Biochemist: The target is a DUF1902 domain-containing protein from Gammaproteobacteria: MQIPTEVASSVGQPRLASVSEPRHRALTVQLTLEPQRPRSRKPHQARTVIEAHCLKPFEMEQQNNGDYHIEVPATSDEQLDEMMDDLIDETHRIASDKACWVETLITDPATGQAWD

The starting design is a 71-residue minibinder: MADPRRRFRTRLLKAIFRARYDQLWELLRALGVSSEELEAFRRKFFRFYYLFYRLYRRLRRAARRRRRKRA

The predicted pose of the binder on its target:
Amino acid sequence: MQIPTEVASSVGQPRLASVSEPRHRALTVQLTLEPQRPRSRKPHQARTVIEAHCLKPFEMEQQNNGDYHIEVPATSDEQLDEMMDDLIDETHRIASDKACWVETLITDPATGQAWD
Amino acid sequence: MADPRRRFRTRLLKAIFRARYDQLWELLRALGVSSEELEAFRRKFFRFYYLFYRLYRRLRRAARRRRRKRA
């Protein structure tokens, strides 16, 4: 039924050591949505969809200042780059469907790395 | 140190598209286009912006990959 689909692990080889377990990266997401009109409810609608489709899969927790904390299981910096770029792309798709301007800034506070 | 050029470029792209959108919206309104036609224009414009921004991000990802490999 369900099988672990890890990359093939092999016994003890230091040269190729280390391809490995996902590490959960603790990241902060700042999400700004702007409507064309001041009284539009579209940014609230877009935010709700973004939370459900983009952020909740990463154990989302909203902080007091309105930013989001997420946990991303990446096995490498290259995978993290791809995952964060894809996340941002999806936030832009959702915002565009609602005709909202969006800025999505993702920051790794441990390293200072950022995606936007 | 944060890279202010990265944030500047992203915000510059948004500002350019926003100014063009505002200009075209006002022109269409002045020409008397219906509310339904204005909404269709809004949806098409934001779709074009999304596709352009996705292309921009794919180019940035490719550039980061090049830097990581260190020519």

Where do they meet?

Structural biologist: The binder's two helices cover a target helix bearing Asp85, Asp89, His92 and Ser96, strands bearing Glu34, Trp101 and Glu103, and a loop with Gln36 and Arg37. All structures and binding effects here are computed, not measured. Each round tests a mutation against the parent, the best design so far.

Biochemist: Binder Phe46, in the second helix, packs against target Ser96, Ala99, Cys100 and Trp101. Is p.Phe46Arg expected to increase affinity?

Structural biologist: No, a large decrease is expected. Arginine hydrogen-bonds to Gln36 and the Ser96 backbone but loses Cys100 and Trp101. This patch probably needs a nonpolar ring.

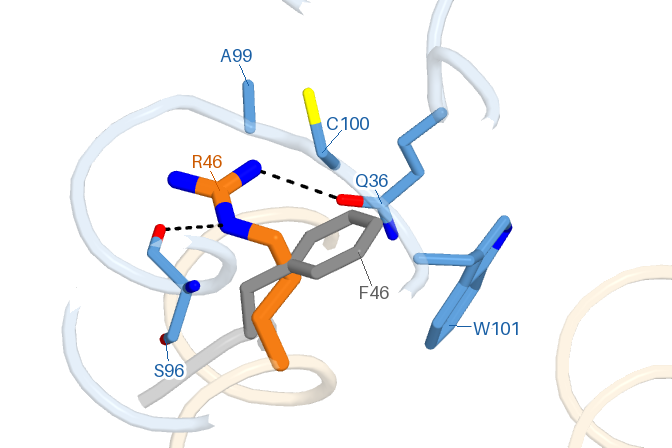
Binder p.Phe46Arg beside target Ser96, Ala99 and Trp101, with the old side chain gray, the new one orange and target residues blue. Only one of the repeated predictions is pictured each time, with dashes for its possible hydrogen bonds; a bond that most other predictions lack is treated as absent in the text.

Biochemist: In the first helix, binder Tyr21 hydrogen-bonds to target Gln36 and rests on it and Trp101. Is my colleague right that p.Tyr21Asn should bind more poorly?

Structural biologist: Yes, it is predicted to be far weaker. No reliable binding arrangement emerges; asparagine is probably too small to span both residues.

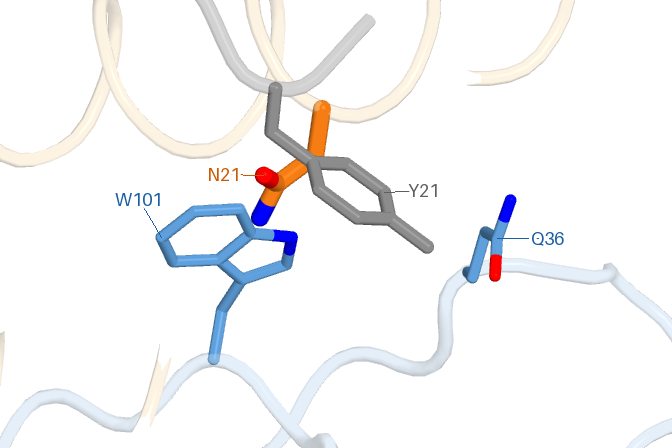
Binder p.Tyr21Asn, laid onto the parent's pose, with target Gln36 and Trp101.

Biochemist: Binder Arg57 forms salt bridges with target Asp85 and Asp89 and touches Ile88. Does p.Arg57Ile gain or lose predicted affinity?

Structural biologist: It loses predicted affinity. Isoleucine only grazes Asp85 and Asp116, and this acidic stretch likely favors a long, positive side chain.

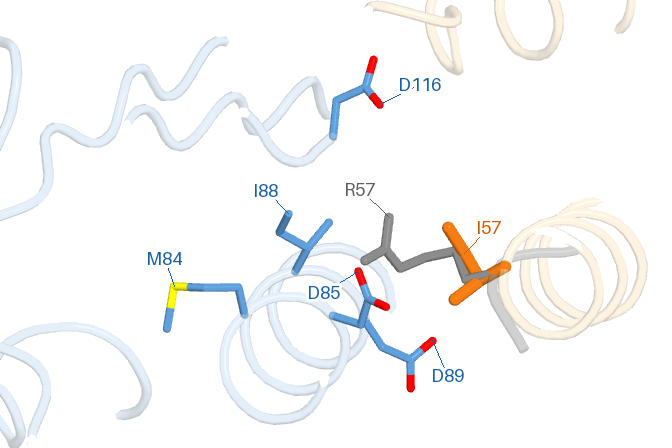
Binder p.Arg57Ile with target Asp85, Ile88 and Asp89.

Biochemist: Binder Arg11 pairs with target Glu103. Any predicted penalty from p.Arg11Asn?

Structural biologist: Yes, a large one. Asparagine hardly reaches Glu103, the binder shifts, and its Arg6 and Arg7 lose target Asp116 and Leu105, respectively. The salt bridge may hold the first helix in place.

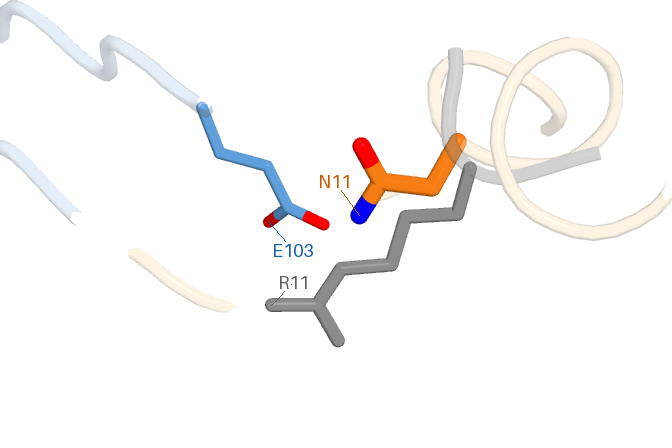
Binder p.Arg11Asn with target Glu103.

Biochemist: Binder Arg61 makes a salt bridge with target Asp85. My supervisor asks whether p.Arg61Trp is a better binder in the model.

Structural biologist: No, they're predicted to be on par, so the parent stays. Tryptophan lies against Asp81, Met84, Asp85, Ile88 and Trp115. That broader packing may offset the loss of its salt bridge and of the one from binder Arg57 to Asp89.

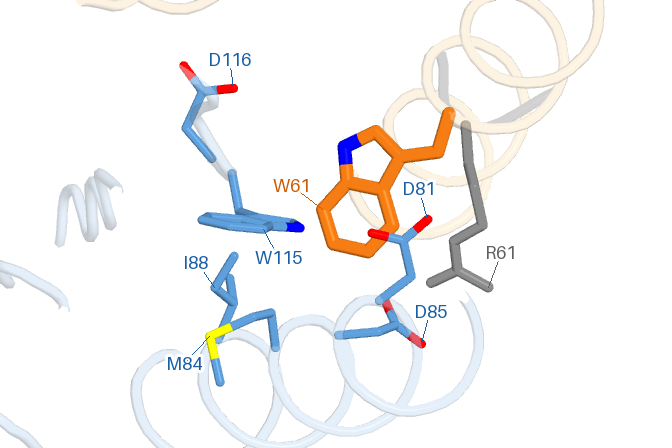
Binder p.Arg61Trp, with the parent laid onto the new pose, near target Met84, Asp85, Ile88 and Trp115.

Biochemist: Binder Lys14 lies against target Trp101 and forms a salt bridge with Glu103. Should we expect higher affinity from p.Lys14Phe?

Structural biologist: No, a decrease is expected. Phenylalanine touches both residues but cannot pair with the glutamate, suggesting that the charge matters.

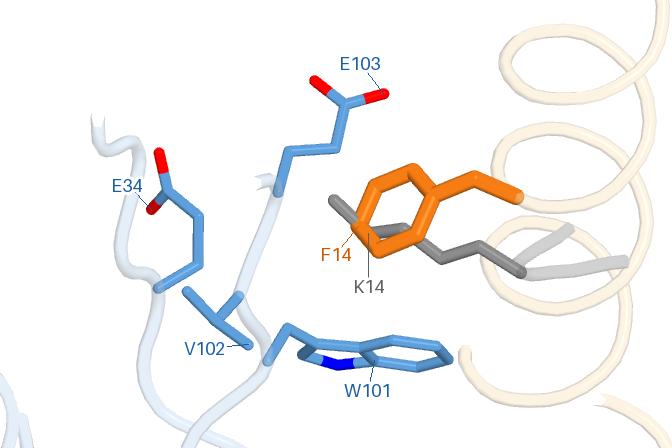
Binder p.Lys14Phe with target Trp101 and Glu103.

Biochemist: Binder Arg18 pairs with target Glu34 and leans on Trp101. My colleague expects weaker binding from p.Arg18Ile. Do you?

Structural biologist: Yes, the prediction agrees. Isoleucine keeps the Trp101 contact, so the missing salt bridge is the likely cost.

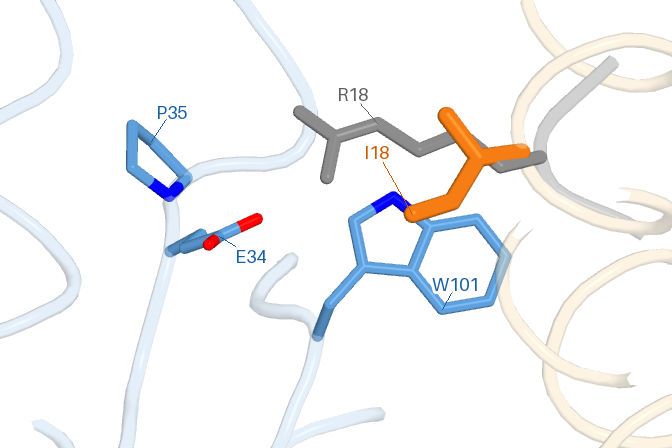
Binder p.Arg18Ile with target Glu34 and Trp101.

Biochemist: Binder Phe45 only brushes target Trp101. Explain whether p.Phe45Val gains or loses affinity in the model.

Structural biologist: It loses a great deal of predicted affinity. Valine makes no lasting target contact, and binder Tyr21 stops packing on Gln36 and Trp101. Phe45 may support the neighboring aromatic side chains.

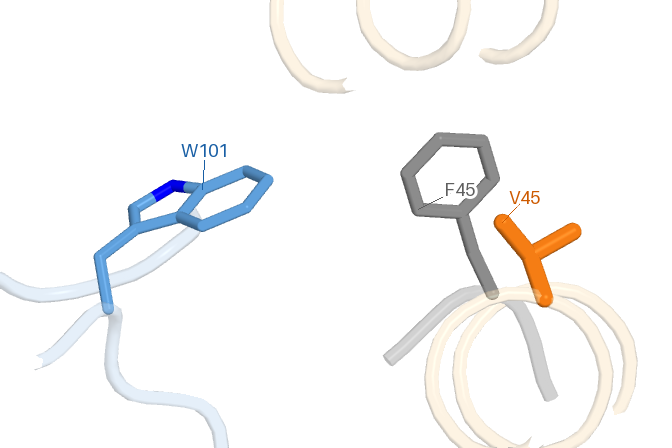
Binder p.Phe45Val with target Trp101.

Biochemist: Back to binder Arg18, which contacts target Glu34 and Trp101. Any computed penalty from p.Arg18Leu?

Structural biologist: Yes, a heavy one. Leucine also keeps Trp101 and forfeits the salt bridge. Here binder Tyr21 loses its packing too, which may explain why leucine fares worse than isoleucine.

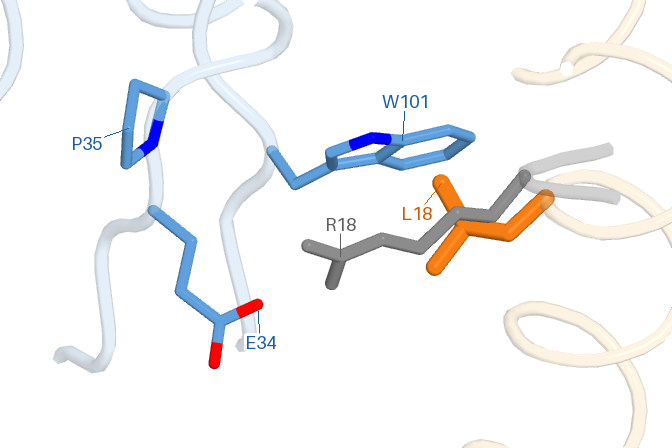
Binder p.Arg18Leu with target Glu34 and Trp101.

Biochemist: And p.Arg18Asn, a polar residue facing that same target pair? Is it predicted to beat the parent?

Structural biologist: No, it's modelled as a far poorer binder, with no dependable placement on the target. All three replacements lack arginine's reach and charge, which Glu34 seems to require.

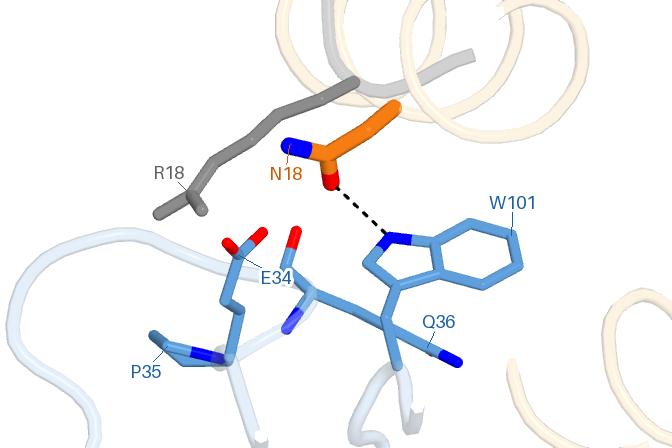
Binder p.Arg18Asn with target Glu34 and Trp101.

Biochemist: Binder Arg54 rests against target Asp89. Is p.Arg54Phe expected to raise affinity?

Structural biologist: No, a drop is expected. The ring still touches Asp89, while binder Tyr50 loses target Arg93. A positive charge probably suits this acidic neighborhood even without a salt bridge.

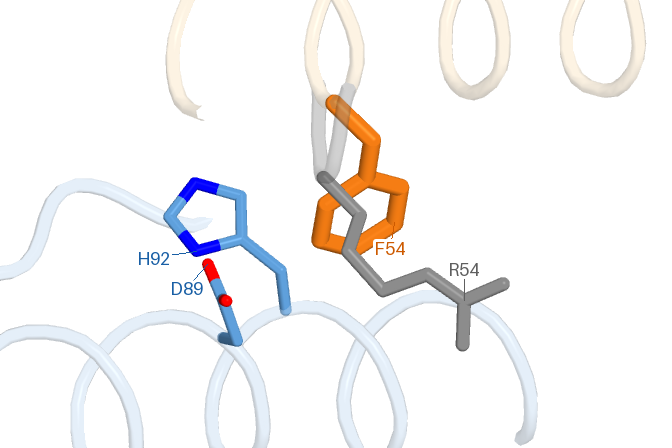
Binder p.Arg54Phe with target Asp89 and His92.

Biochemist: Returning to binder Tyr21, which spans target Gln36 and Trp101, my colleague expects p.Tyr21Asp to bind more poorly. Is that so?

Structural biologist: Yes, far more poorly, by prediction. The binder finds no convincing position. Like asparagine, aspartate is presumably too short and polar to replace the ring.

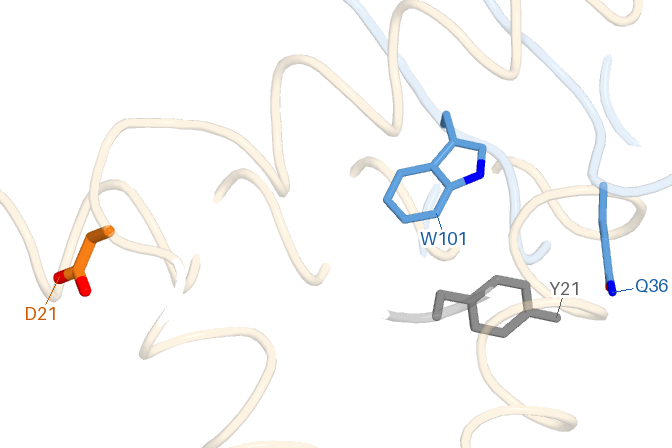
Binder p.Tyr21Asp, laid onto the parent's pose, with target Gln36 and Trp101.

Biochemist: Does p.Tyr21His, putting another ring against those two target residues, gain or lose predicted affinity?

Structural biologist: It loses predicted affinity sharply, again without a trustworthy pose. Together, the three variants suggest a need for tyrosine's size and nonpolar surface, beyond hydrogen bonding alone.

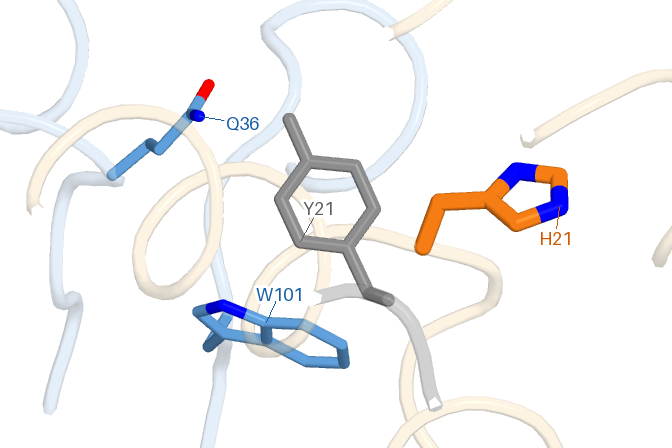
Binder p.Tyr21His, laid onto the parent's pose, with target Gln36 and Trp101.

Biochemist: Binder Phe17 sits against target Trp101. Any modelled penalty from p.Phe17His?

Structural biologist: Yes, a severe one. The arrangement of the complex becomes uncertain. A smaller, more polar ring probably serves the aromatic cluster around Trp101 poorly.

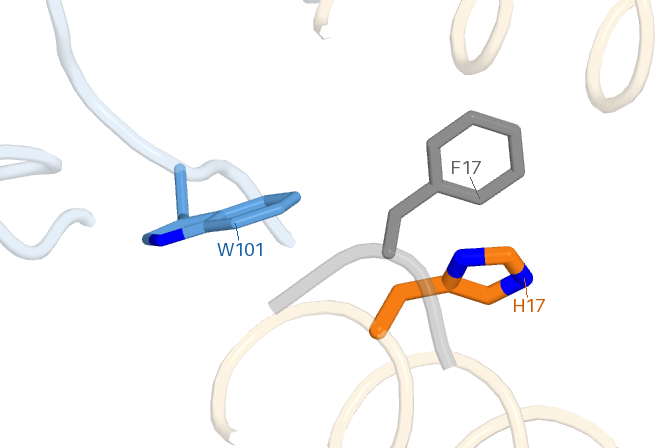
Binder p.Phe17His with target Trp101.

Biochemist: Binder Tyr53 packs against target His92. My supervisor wants to know whether p.Tyr53Phe is predicted to be the better binder.

Structural biologist: Yes, it's predicted to be better, and it becomes the parent. Phenylalanine, lacking only the hydroxyl, has no consistent target contact. Binder Arg42 gains a hydrogen bond to the target Ser96 backbone, but some packing is lost elsewhere, and the contacts don't clearly explain the gain.

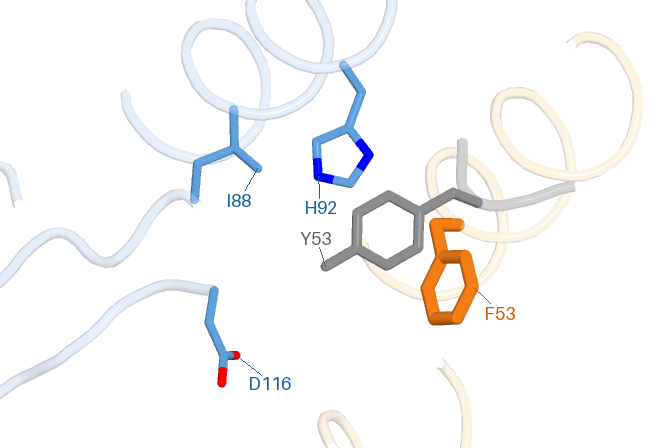
Binder p.Tyr53Phe with target Ile88 and His92.

Biochemist: In this parent, binder Arg42 hydrogen-bonds to target Gln36 and the Ser96 backbone, and packs against Gln36 and Ala99. Is p.Arg42Asp expected to increase affinity?

Structural biologist: Yes, an increase is expected, and the mutation is kept. Aspartate retains just a hydrogen bond to Gln36. Binder Lys14 gains hydrogen bonds to target His92 and the Val102 backbone, and binder Tyr21 packs on Gln36 again. Arg42 lay near target Arg37 in the starting design, so a negative charge may suit this loop better.

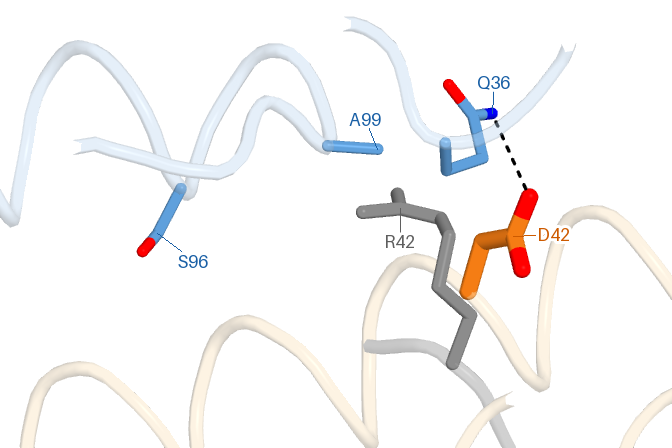
Binder p.Arg42Asp with target Gln36, Ser96 and Ala99.

Biochemist: Which design is best overall?

Structural biologist: The one carrying p.Tyr53Phe and p.Arg42Asp, which has a confidently modelled interface and is predicted to bind far better than the start: MADPRRRFRTRLLKAIFRARYDQLWELLRALGVSSEELEAFDRKFFRFYYLFFRLYRRLRRAARRRRRKRA

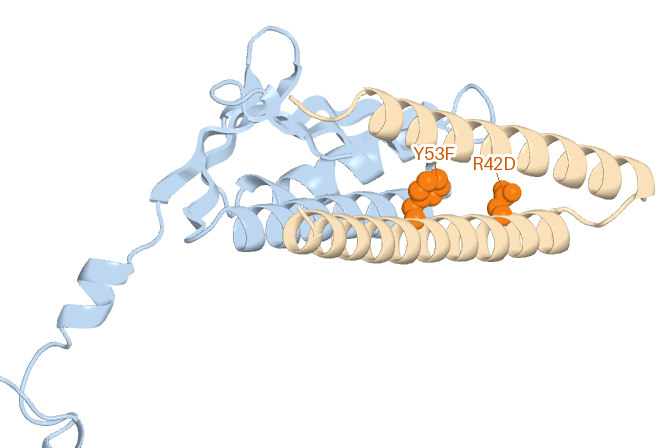
The final complex, with the target pale blue, the binder pale orange, and binder Phe53 and Asp42 as orange spheres.

Biochemist: So what does this target want from a binder?

Structural biologist: The predictions favor large aromatic side chains around target Trp101: binder Phe17, Tyr21, Phe45 and Phe46. Around that core they favor long, positive side chains facing the target's acids: binder Arg11 and Lys14 near Glu103, Arg18 at Glu34, and Arg54 and Arg57 along the helix bearing Asp85 and Asp89. Binder position 61 accepts arginine or tryptophan, position 53 does better with phenylalanine than tyrosine, and position 42, beside the target's Gln36 and Arg37, does better with aspartate than arginine. They argue against making the core rings smaller or more polar, and against trading the charges at 11, 14, 18, 54 or 57 for neutral side chains, even ones that keep the packing.